Antibody variants against endoribonuclease YbeY

The target is endoribonuclease YbeY from Candidatus Amesbacteria: MINTVIINELGYKVDRDGLLAAVEETIRSKGVKERTEIVISLVDEAEMKKLHKQYMETDETTDVLSFPLEFDRVYPDGITRLGDIAVCVPVAERQARENGRSIQEEINFLVRHGAMHLLGVHHE

The starting antibody Fv, numbered sequentially along each chain, is: VH: EVQLVQSGAEVKKPGESLKISCKGSGYDFTDDWIGWVRQMPGKGLEWMGIINLSKLKIRYSPSFQGQVTISADKSITTAYLQWSSLKASDTAMYYCARYTGEESSPPFDLWGQGTLVTVSS VL: DIVMTQTPLSSPVTLGQPASISCRSSQSSLVLIFLRQSSWLQQRPGQPPRLLIYEIYVRYSGVPDRFSGSGAGTDFTLKISRVEAEDVGVYYCMQYPFFLVTFGGGTKVEIK

All structures and binding outcomes here are computed predictions, untested by experiment.

The first mutant, light-chain V31L, is expected to help and becomes the current lead. In the CDR-L1 loop, valine rests against target V39 while its backbone hydrogen-bonds to target D84. Leucine keeps both interactions and also reaches target I7, so its extra length probably covers this hydrophobic patch better.

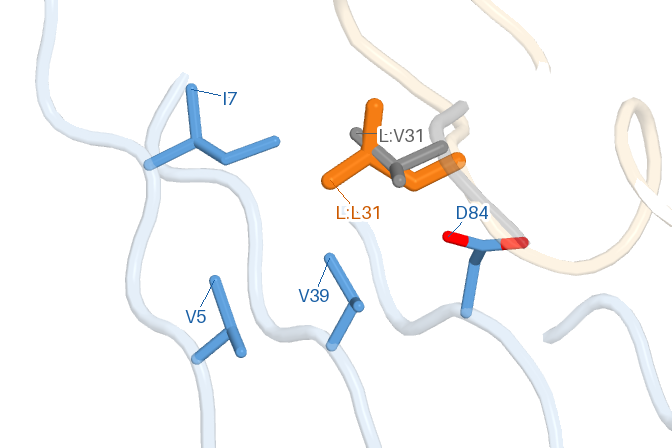
Light-chain V31L, with the old side chain in gray, the new one in orange and target I7, V39 and D84 in blue. The close-ups each come from a single predicted structure, whose polar contacts are dashed; the text follows the consensus of the predictions, so the two can differ.

With light-chain S28E/L30I, predicted binding is weaker. S28 only grazes target I7 and E9, and glutamate, perhaps repelled by E9, finds no lasting partner. The antibody shifts, and position 30 trades target L51, Y55, F67 and D84 for I7. Light-chain S29 also loses its hydrogen bonds. Either substitution could be responsible.

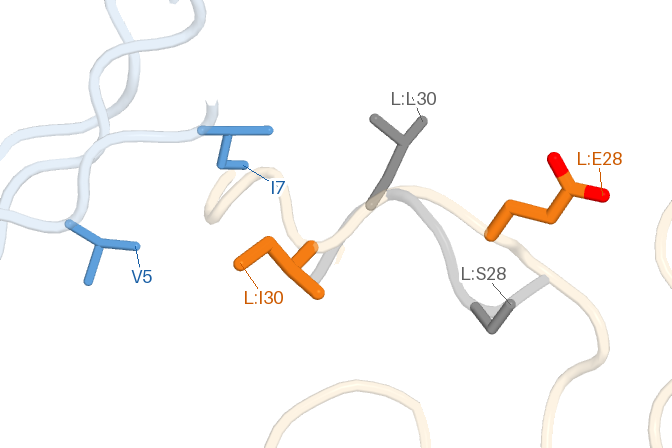
Light-chain S28E/L30I near target V5 and I7, with the old binder overlaid on the new pose.

Light-chain Q37F strengthens predicted binding and joins the current lead. Neither glutamine nor phenylalanine touches the target consistently. Elsewhere, light-chain I33 and L100 gain contact with target L69 and Y55, respectively, while heavy-chain S104 loses a hydrogen bond to target E70. The benefit seems indirect, possibly through the ring supporting the surrounding loops.

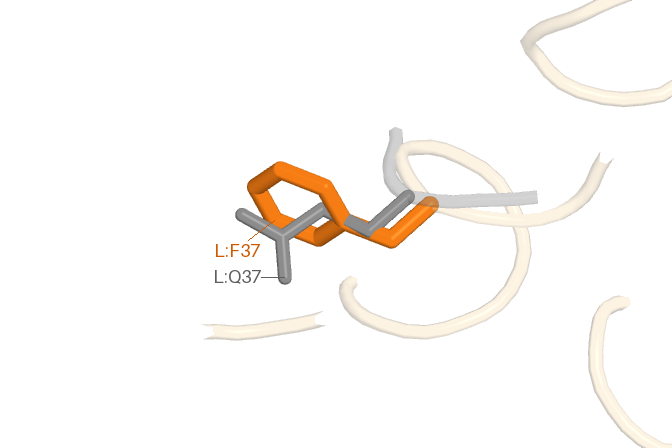
Light-chain Q37F, with no target residue near enough to show.

Light-chain L32F/E55Q is expected to hurt badly. In the current lead, L32 nestles among target E37, I38, V39, R81 and G83, and light-chain E55 forms a salt bridge with target R73. The mutant cannot be placed reliably on the target, so its contacts are unknown. Added bulk and lost charge are both plausible causes.

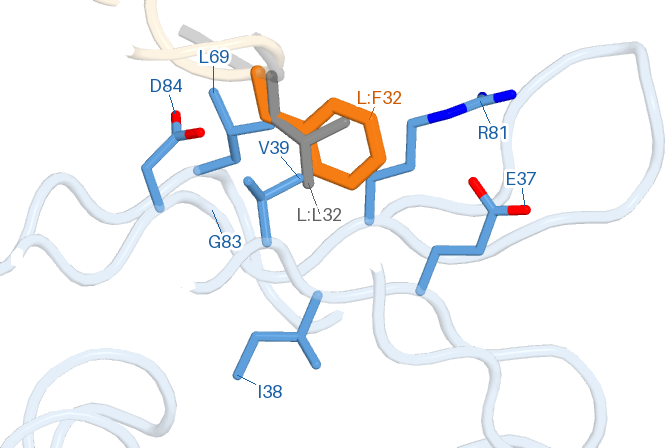
Light-chain L32F with target E37, I38, V39, R81 and G83.

Light-chain L30R/I33F leaves predicted binding about the same and is not kept. As the pose shifts, arginine gives up leucine's contacts with target L51, Y55, F67 and D84 to lie against I7 and form a salt bridge with E9. Phenylalanine keeps isoleucine's contacts and adds target P68, but light-chain L31 leaves target I7 and V39. The gains and losses may cancel.

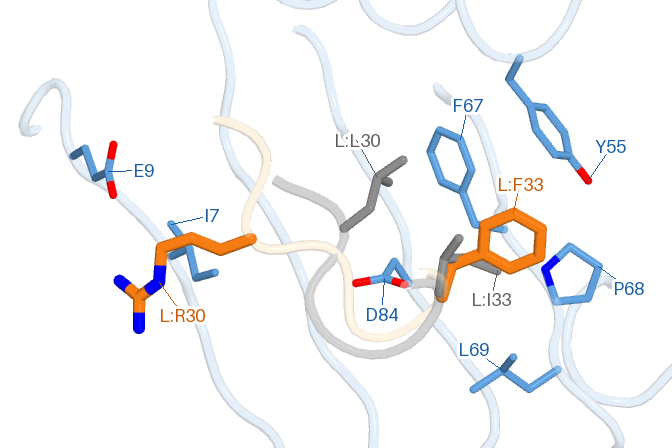
Light-chain L30R/I33F with target I7, E9, Y55, F67, P68 and L69.

Light-chain L35I also makes little predicted difference, so leucine stays. Both isomers touch target Y75, but isoleucine misses target R81. Other contacts are exchanged: light-chain Y57 gains target Y75 and P76, while heavy-chain R59 loses its salt bridge to target E57. The contact between position 35 and R81 appears dispensable.

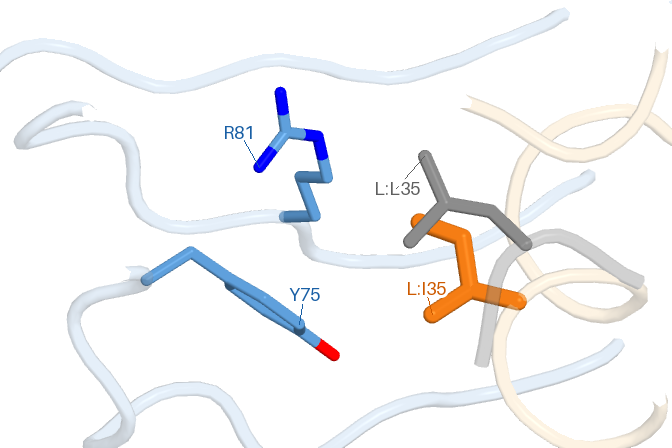
Light-chain L35I beside target Y75 and R81.

Predicted binding is roughly unchanged by light-chain S29L, and the current lead stands. Serine hydrogen-bonds to target E47 and, through its backbone, to target S41. Leucine replaces these bonds with nonpolar contact against target V43, which may be an even trade.

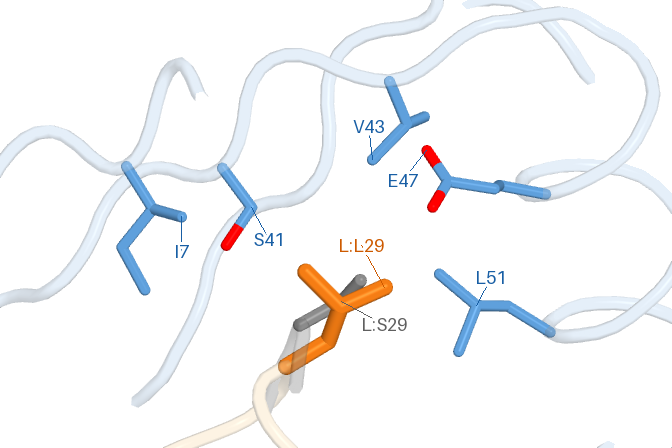
Light-chain S29L with target S41, V43 and E47.

Light-chain L32M weakens predicted binding. Methionine retains leucine's neighbors and its backbone hydrogen bond to target D84, and even adds target L69, so the contacts do not explain the decline. Its more flexible side chain may be costlier to hold in place.

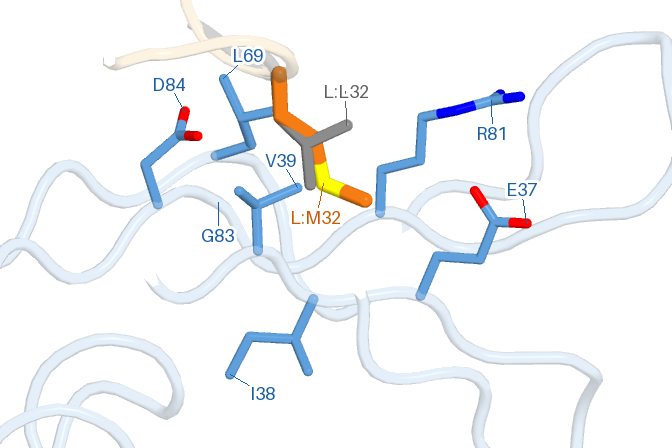
Light-chain L32M among target E37, I38, V39, L69, R81 and G83.

Predicted binding is far stronger with light-chain Q27M/I56L, and both substitutions enter the current lead. Position 27 stays peripheral, brushing target E47 as glutamine and target Y55 as methionine. In CDR-L2, I56 has no stable partner, whereas leucine settles against the ring of target Y75. Light-chain R36 also gains packing against target R73 and Y75, and light-chain F34 against target Y55. Better packing around these tyrosines could explain the gain, though neither substitution is tested alone.

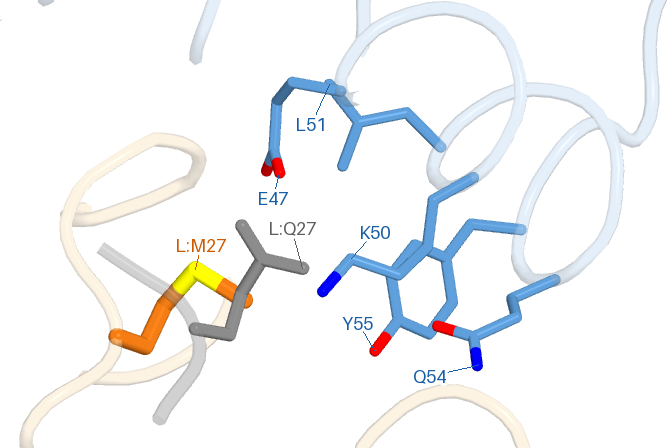
Light-chain Q27M near target E47, K50, L51, Q54 and Y55.

Light-chain L32V is expected to hurt severely. Valine keeps the backbone bond to target D84 but leaves leucine's pocket around target E37, I38, V39, R81 and G83, touching F67 instead. The antibody shifts, and hydrogen bonds to target E9, S41 and Q54 disappear. Valine is probably too short to anchor the loop there.

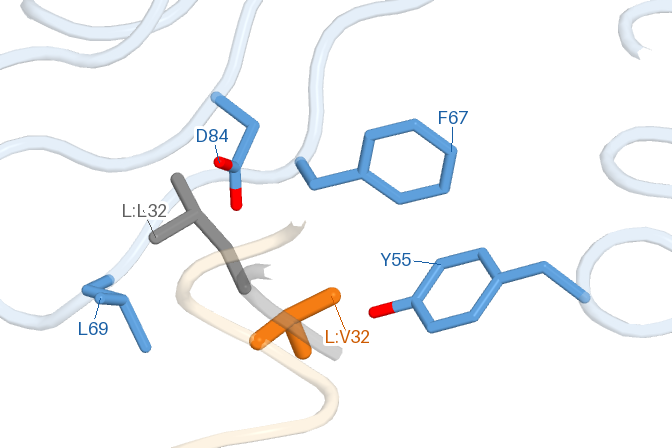
Light-chain L32V with target Y55, F67, L69 and D84, with the old binder overlaid on the new pose.

On its own, light-chain L32F makes predicted binding much weaker. The backbone bond to target D84 survives, but the ring lies against target F67 and L69, outside leucine's pocket. That pocket seems to select for shape as well as hydrophobicity. This substitution could account for the earlier L32F/E55Q result, leaving the effect of E55Q unknown.

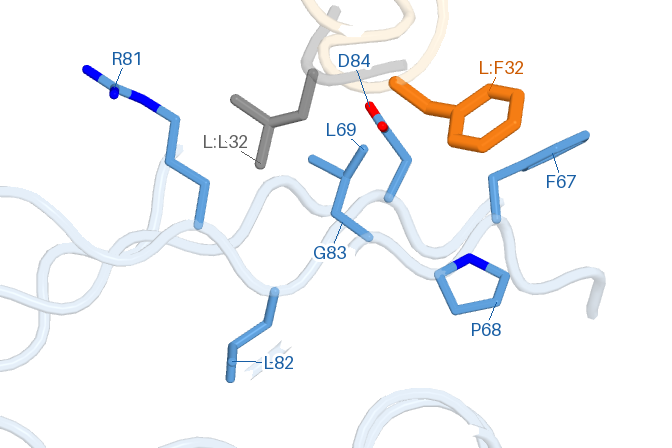
Light-chain L32F with target F67, L69, R81, G83 and D84.

A large drop in predicted binding follows light-chain S28Y. Serine's hydrogen bond to target E9 gives way to a ring resting against that residue, and light-chain S29 loses its backbone bond to target S41. Together with the mutant containing S28E, this suggests that a small, neutral side chain suits the spot.

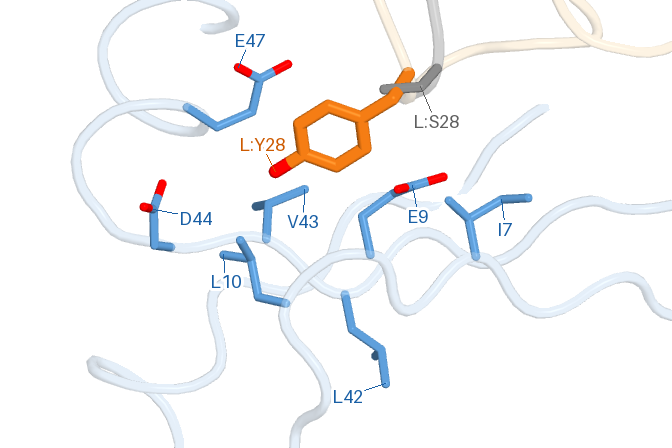
Light-chain S28Y near target I7, E9, V43 and E47.

Heavy-chain R59K with light-chain L32Y is expected to hurt greatly. Lysine loses arginine's hydrogen bond to the backbone of target Q54 and finds no steady replacement. Tyrosine retains most of leucine's contacts and adds a hydrogen bond to target E37, but light-chain I33 and R36 lose target F67 and Y75, respectively. The larger ring may disturb the loop, although the two substitutions' effects cannot be separated.

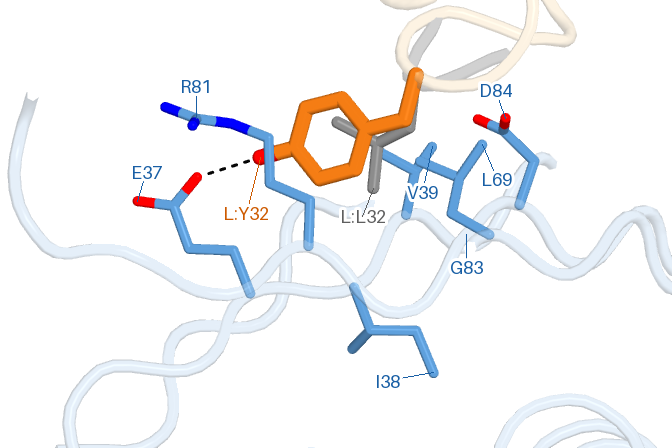
Light-chain L32Y among target E37, I38, V39, R81, G83 and D84.

For light-chain L32T/R36K, predicted binding is far weaker. No dependable bound arrangement emerges, so only the old contacts offer clues. Threonine is shorter and more polar than the pocket-filling leucine. Lysine keeps the charge that pairs R36 with target E70, but may not reproduce arginine's broad contact with target L69, R73 and Y75. Either change could contribute.

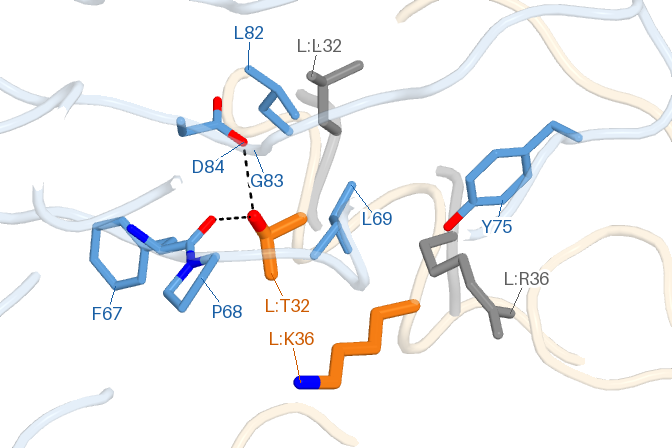
Light-chain L32T/R36K with target F67, L69, Y75 and D84.

The best design overall carries light-chain Q27M/V31L/Q37F/I56L and is predicted to bind far more strongly than the start, with a confidently modelled interface: VH: EVQLVQSGAEVKKPGESLKISCKGSGYDFTDDWIGWVRQMPGKGLEWMGIINLSKLKIRYSPSFQGQVTISADKSITTAYLQWSSLKASDTAMYYCARYTGEESSPPFDLWGQGTLVTVSS VL: DIVMTQTPLSSPVTLGQPASISCRSSMSSLLLIFLRFSSWLQQRPGQPPRLLIYELYVRYSGVPDRFSGSGAGTDFTLKISRVEAEDVGVYYCMQYPFFLVTFGGGTKVEIK

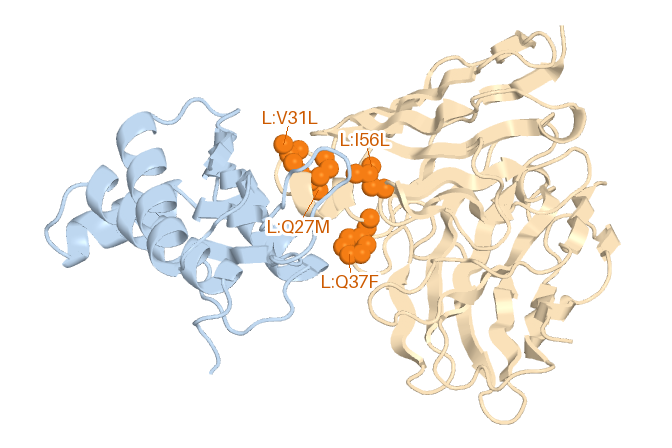
The final complex, with the target in pale blue, the antibody in pale orange and the substituted side chains as orange spheres.

The predictions favor an interface built around light-chain CDR-L1, with the backbone of positions 31 to 33 hydrogen-bonded to target D84. The clearest preference is leucine at 32, in the pocket lined by target E37, I38, V39, R81 and G83. Leucine also suits 31, where it spans target I7 and V39, and a small hydrogen-bonding serine suits 28, beside target E9.

Around this core, the models favor phenylalanine at light-chain 37 and the pairing of light-chain M27 with L56. They place hydrophobic side chains against target Y55, F67 and Y75, with light-chain R36 and E55 supplying opposite charges to target E70 and R73. Light-chain 29 and 35 tolerate the alternatives tried, as do 30 and 33 when changed together to arginine and phenylalanine. The changes to avoid, by these predictions, are bulk at light-chain 28 and a shorter, more flexible or aromatic side chain at light-chain 32.